Engineer: The target is a DUF3226 domain-containing protein from Gammaproteobacteria, possibly just one domain of it: MFLIIDADESFSDTERSIISTLNELNISSPSSHNEIAMNGSTKISFFIMPGKNKNGAIEDLIIAHACKKEVFRHIDDLFNKIKEQESIITSLDPDYAYPNNEKKAKVQVYLSCNKESDSRIGISMKNKTIDTDDDCFSEIKEFISKI

The starting design is a 94-residue minibinder: GVADIVAFLAAKRYDPDNPIVYIAFIYKKDGKHYLAVYEYNVDTGKAKKLSVEEVEVKDIDDIADILADVMSDYDNFIVLYFDEEDVLDFEKSV

Here is the predicted structure of the unmutated complex.
Amino acid sequence: MFLIIDADESFSDTERSIISTLNELNISSPSSHNEIAMNGSTKISFFIMPGKNKNGAIEDLIIAHACKKEVFRHIDDLFNKIKEQESIITSLDPDYAYPNNEKKAKVQVYLSCNKESDSRIGISMKNKTIDTDDDCFSEIKEFISKI
Amino acid sequence: GVADIVAFLAAKRYDPDNPIVYIAFIYKKDGKHYLAVYEYNVDTGKAKKLSVEEVEVKDIDDIADILADVMSDYDNFIVLYFDEEDVLDFEKSV
């Protein structure tokens, strides 16, 4: 049994919550993120996105990779400019609203900024828009290798 | 069982304004791998199967590709790697 869940606002609260939940169900829990416990013959492990002692979600993991690319700096500049101009944009386009999930919006733009113009993540891994050899993916790769 | 695990984990991601949590199962059946996605309502404890797809799982890059596709299609999700028997037990319980 392998679980993947986002830390959101607190890695430590999420880790404690998962361990407490498994214990309440009489399932042998690992003592921490990305470790294995045995429940009889069954492996039990959990991974908290984006990684150990980090808050957020899978978007934060992708941004940890993407922020190393020059194109991502320009994406950041675009979103900053839209945010600075939001009042003007809304006055001209009353139905406009700034993204509630800014990180997800930035990731979607980043994944589209490649020669294939294709935001599908399988394409992104093939064309190195997401390079899984980046060290920021080492924790999640280690977790998956234990399955 | 598995429905109890899902209920507890989904409650941690509960938003009273949006009770929906997406559950993605990766499981093996007859030497092949499948990705099944469910829409789970925390308020009712009921689920709706949205999709079942055969997926390739040769290495870590294939699993990473599957996780990334789930993220692209769904907000507020949980990913579970179980066997087929656990998935069938979940379906009977929800």

How does it sit?

Analyst: Its first helix lies against target Ile18, Thr21 and Leu25, and its second against target Ile58, Ile121 and Ile144. On its fourth strand, Val79 and Tyr81 make backbone hydrogen bonds with target Ile4 and Phe2. All structures and binding effects here are computed, not measured, and may be mistaken.

Engineer: With that design as the template, what about phenylalanine in place of Ile60 and glutamate in place of Asp75?

Analyst: Predicted affinity hardly moves, so neither is kept. On the second helix, Phe60 retains target Lys141 and Ile144 and adds Thr132 and Ile140, while Glu75, in a loop, loses the salt bridge to target Lys104. The effects might cancel.

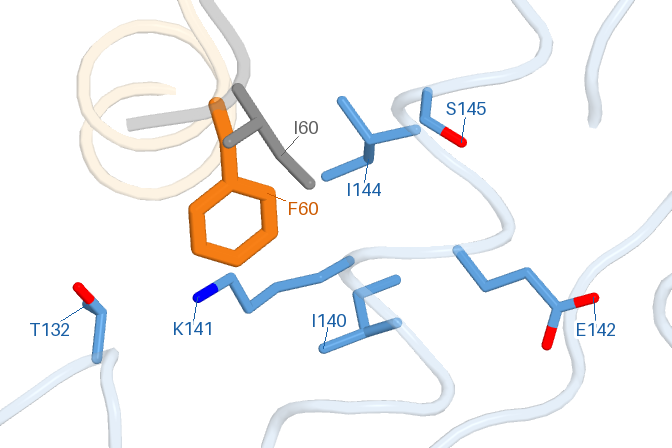
Phenylalanine (orange) in place of Ile60 (gray), with target Thr132, Ile140, Lys141 and Ile144 (blue). Dashes in these pictures mark polar contacts in a single prediction; some don't hold up in repeat predictions, and the text doesn't count them.

Engineer: Aspartate in place of Leu80, with methionine in place of Phe82?

Analyst: This candidate is predicted to bind worse and is dropped. In the template, strand residue Leu80 rests on target Leu3, and loop residue Phe82 on target Met1. The candidate cannot be placed reliably, so a penalty for charge beside that nonpolar strand is only a guess.

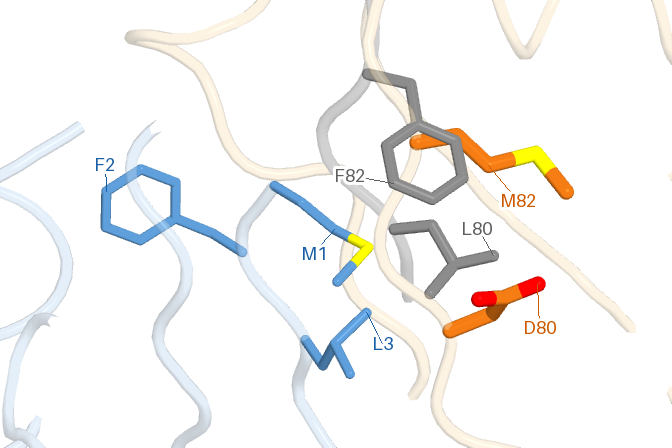
Aspartate in place of Leu80 and methionine in place of Phe82, overlaid on the template's pose beside target Met1, Phe2 and Leu3.

Engineer: Glutamine in place of Lys12, and tyrosine in place of Ala64?

Analyst: Predicted binding is about the same, and the template stays. Gln12, on the first helix, adds hydrogen bonds to target Ser17 and Thr21. On the second, Tyr64 reaches a patch around target Met125, Phe137 and Ile140 that alanine only skirts. The extra contacts bring no evident benefit.

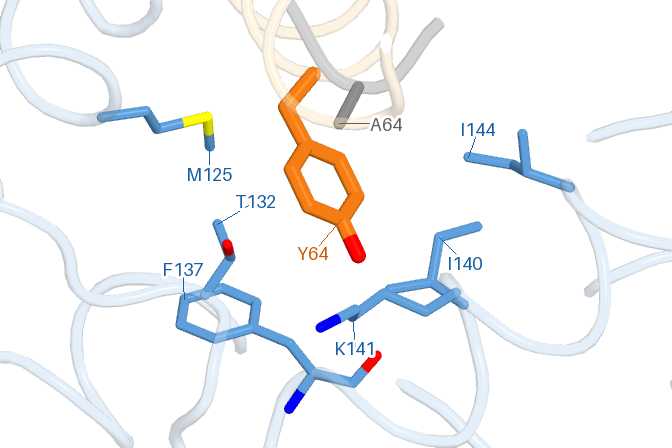
Tyrosine in place of Ala64, with target Met125, Phe137 and Ile140.

Engineer: Alanine in place of Arg13?

Analyst: Predicted affinity holds steady, and arginine stays. This first-helix position loses its salt bridges to target Asp6 and Asp8 and its contact with target Ile5. Those bridges may be worth little because water competes for the charges.

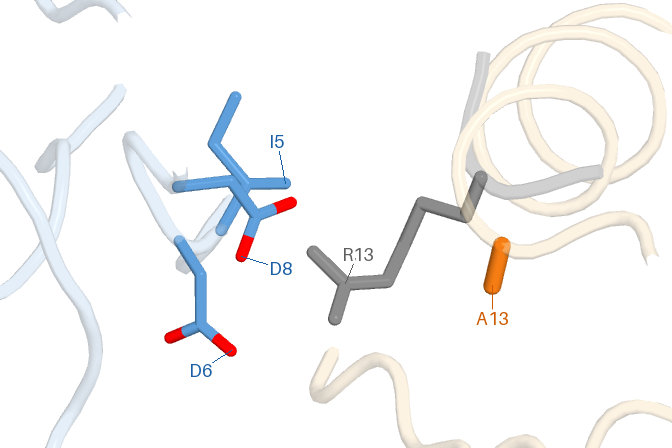
Alanine in place of Arg13, with target Ile5, Asp6 and Asp8.

Engineer: Asparagine in place of Leu67, plus alanine in place of Ile78?

Analyst: By the model, it is about as likely to bind, so neither carries forward. Helix position 67 still meets target Ile4, and strand position 78 still only grazes it, which may explain the tolerance.

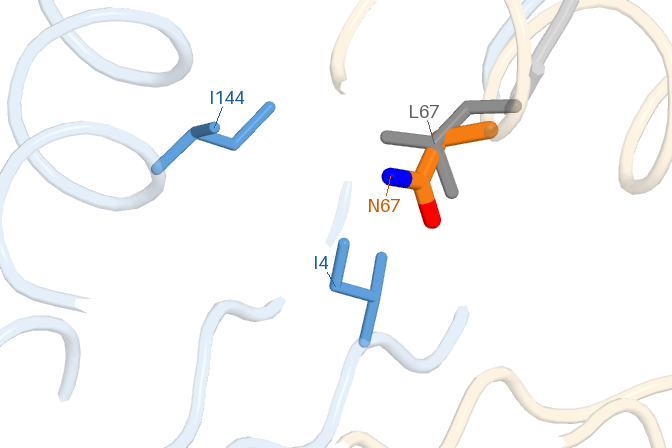
Asparagine in place of Leu67, with target Ile4 and Ile144.

Engineer: Isoleucine in place of Asp65?

Analyst: Predicted affinity increases greatly, and this becomes the template. Aspartate on the second helix sits against target Gly122; isoleucine keeps that contact and adds target Met125. It probably covers this nonpolar surface without the cost of stripping water from a charge.

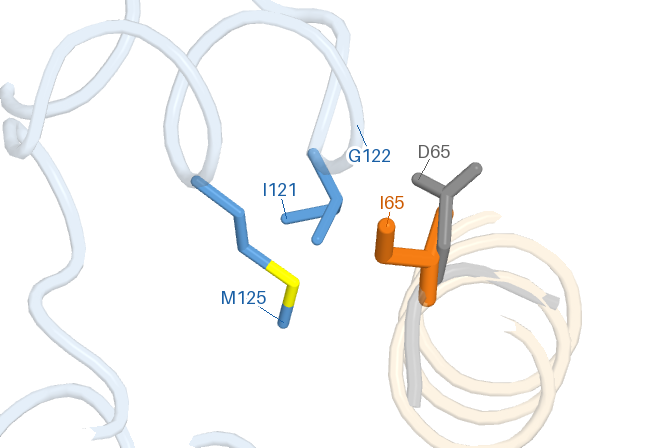
Isoleucine in place of Asp65, with target Ile121, Gly122 and Met125.

Engineer: Phenylalanine in place of Leu9?

Analyst: That is predicted to weaken binding, so leucine remains. From the first helix, leucine nestles against target Ile5 and Ile18. The ring also reaches target Leu3 and Thr21, but may crowd the space between the target's strand and helix.

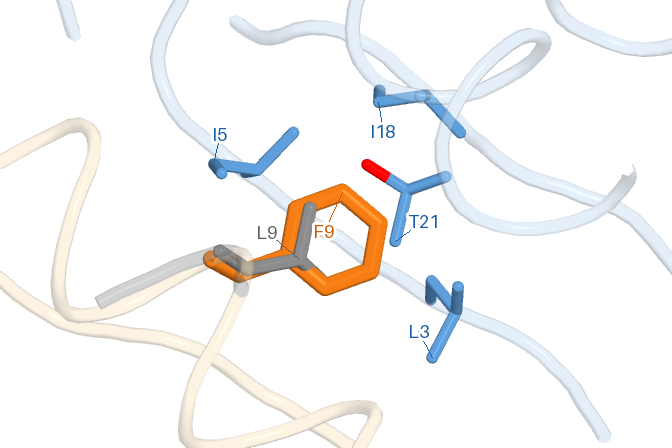
Phenylalanine in place of Leu9, with target Leu3, Ile5, Ile18 and Thr21.

Engineer: Histidine in place of Phe8, and leucine in place of Ala64?

Analyst: Together they are predicted to boost binding substantially, and both enter the template. His8, on the first helix, keeps target Thr21 and trades Glu24 for Leu25. Leu64 covers target Met125, Thr132, Phe137, Ile140 and Lys141, mostly beyond alanine's reach. Tyrosine reaches that patch too, in a candidate showing no gain, so leucine's shape may fit better, but neither change is isolated.

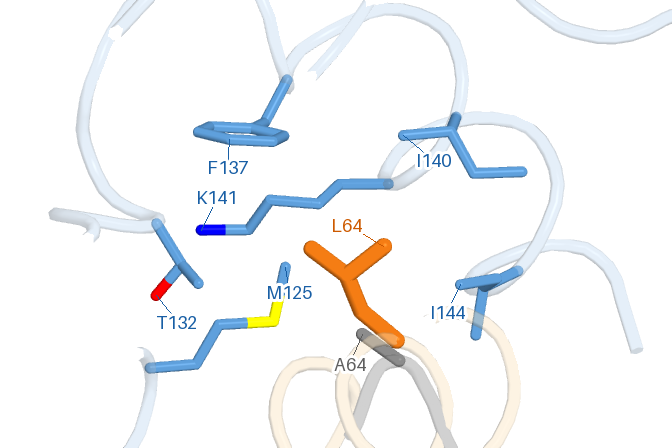
Leucine in place of Ala64, with target Met125, Phe137 and Ile140.

Engineer: Tryptophan in place of Leu67?

Analyst: Predicted affinity decreases, and the template stands. Tryptophan keeps target Ile4 and Ile144 and adds Phe143, but binder Leu64 loses target Phe137, and binder Asp61 its hydrogen bond to target Thr132. The bulky ring may nudge the second helix out of position.

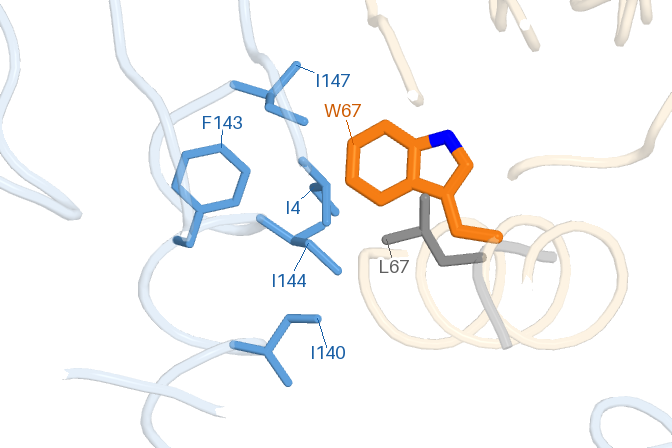
Tryptophan in place of Leu67, with target Ile4, Phe143 and Ile144.

Engineer: Valine in place of Phe82?

Analyst: This candidate is predicted to bind better and becomes the template. The loop residue moves from target Phe2 and Ile147 to Met1, while binder Val79 gains side-chain contact with target Ile4, and binder Leu80 with target Met1. A smaller residue may let the paired strands settle together.

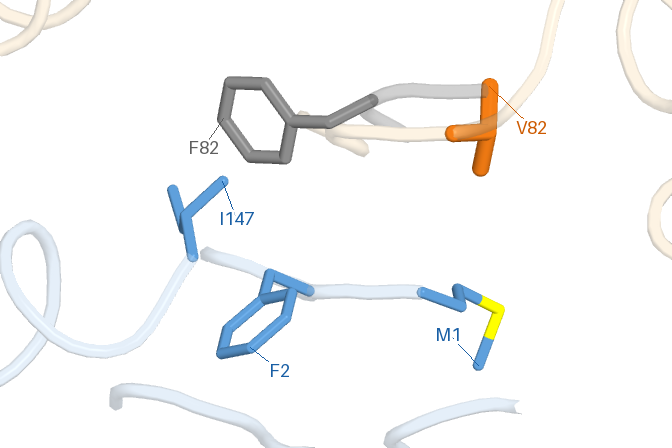
Valine in place of Phe82, with target Met1, Phe2 and Ile147.

Engineer: Leucine in place of Lys12, with asparagine in place of Asp61?

Analyst: Predicted binding is essentially unchanged, and neither is adopted. Leu12 still touches target Ser17 but loses the hydrogen bonds to it and Thr21. On the second helix, Asn61 keeps the bond to target Thr132, shedding both a salt bridge to target Lys141 and a likely repulsion from target Asp133, which could balance out.

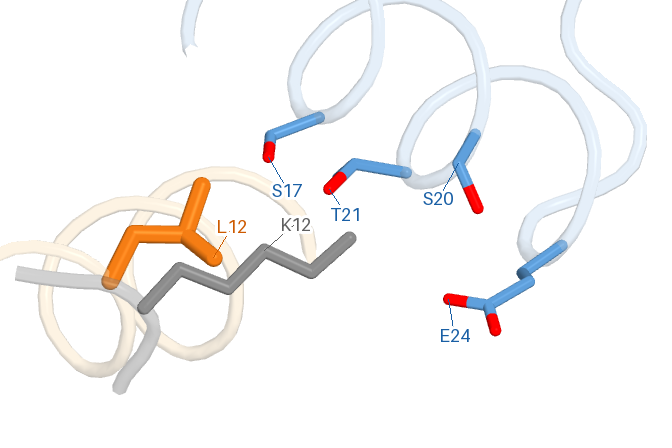
Leucine in place of Lys12, with target Ser17 and Thr21.

Engineer: Alanine in place of Leu80?

Analyst: Expected affinity is similar, and leucine stays. Leucine lies against target Met1 and Leu3, whereas alanine only brushes target Phe2 and Leu3. Backbone pairing may matter more to this strand than this side chain does.

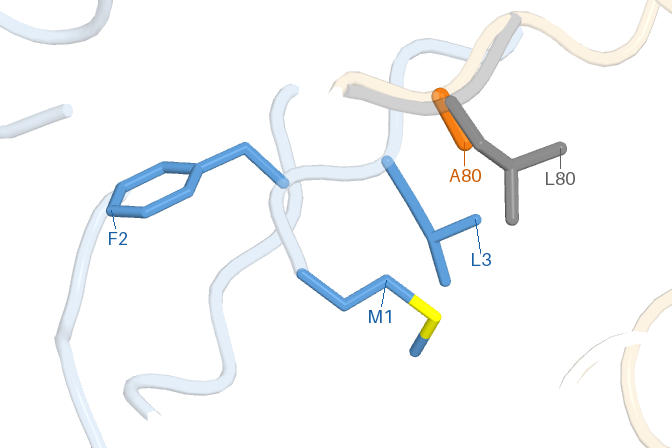
Alanine in place of Leu80, with target Met1, Phe2 and Leu3.

Engineer: Leucine in place of Asp75?

Analyst: The model finds it about as likely to bind, so aspartate remains. The loop loses its hydrogen bond to target Asn101 and salt bridge to target Lys104. Binder Tyr74 now leans on that lysine, perhaps compensating.

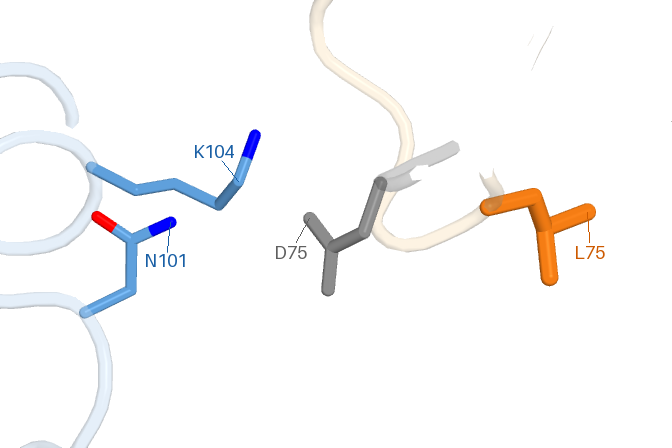
Leucine in place of Asp75, with target Asn101 and Lys104.

Engineer: Tryptophan in place of Asp4?

Analyst: There is little predicted difference, and the change is left out. Either residue touches target Leu25 from the first helix, and the larger ring finds no new partner.

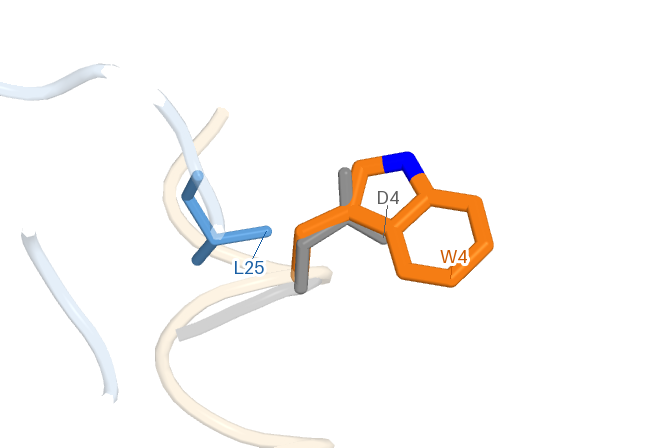
Tryptophan in place of Asp4, with target Leu25.

Engineer: Phenylalanine in place of both Ala68 and Val79?

Analyst: Predicted affinity stays level, and the template is retained. Helix position 68 trades target Met125 for a broad nonpolar patch including Ile58, Leu61, Ile121 and Phe137, while Phe79 preserves the strand contacts with target Ile4. Binder Leu64 loses target Met125 and binder Asp61 its salt bridge, possibly offsetting the added packing.

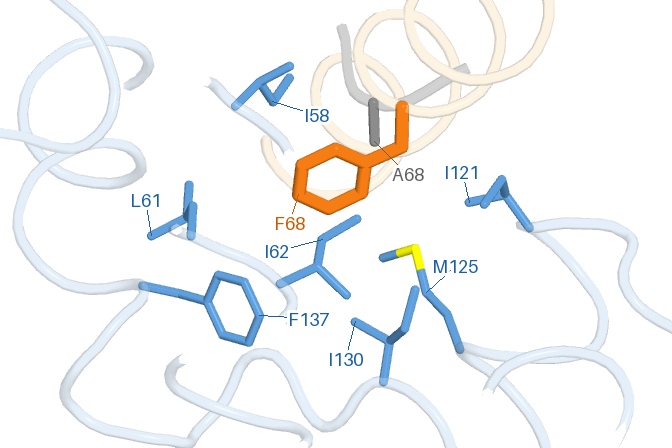
Phenylalanine in place of Ala68, with target Ile58, Leu61, Ile121 and Phe137.

Engineer: Which design comes out best?

Analyst: The one carrying His8, Leu64, Ile65 and Val82, predicted to bind far better than the start, with a confidently modelled interface: GVADIVAHLAAKRYDPDNPIVYIAFIYKKDGKHYLAVYEYNVDTGKAKKLSVEEVEVKDIDDILIILADVMSDYDNFIVLYVDEEDVLDFEKSV

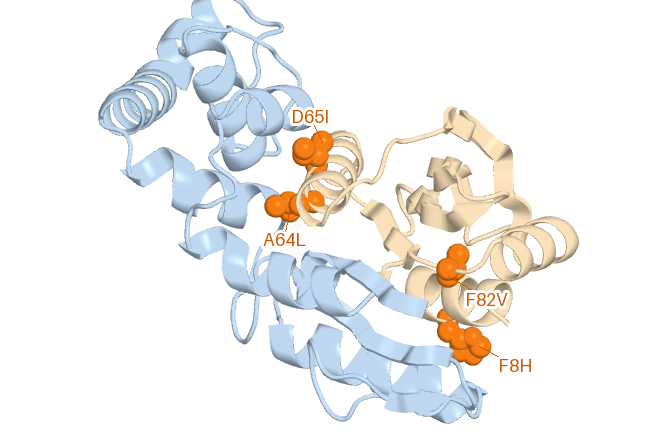
The final complex, with the target pale blue, the binder pale orange and side chains that differ from the start as orange spheres.

Engineer: What does this target want from a binder?

Analyst: The predictions favor two helices presenting medium-sized nonpolar side chains, beside a strand whose positions 79 and 81 pair with the backbone of target Ile4 and Phe2. The clearest preference is for isoleucine over aspartate at binder position 65, against target Gly122 and Met125. Leucine at 64 and histidine at 8 are favored as a pair, and valine is preferred to phenylalanine at 82.

They disfavor aromatic bulk in place of binder Leu9 or Leu67, and aspartate at 80 combined with methionine at 82. The salt bridges from binder positions 13 and 75 each appear dispensable. Overall, the predictions favor side chains sized to the target's nonpolar patches over ones that simply touch more of it.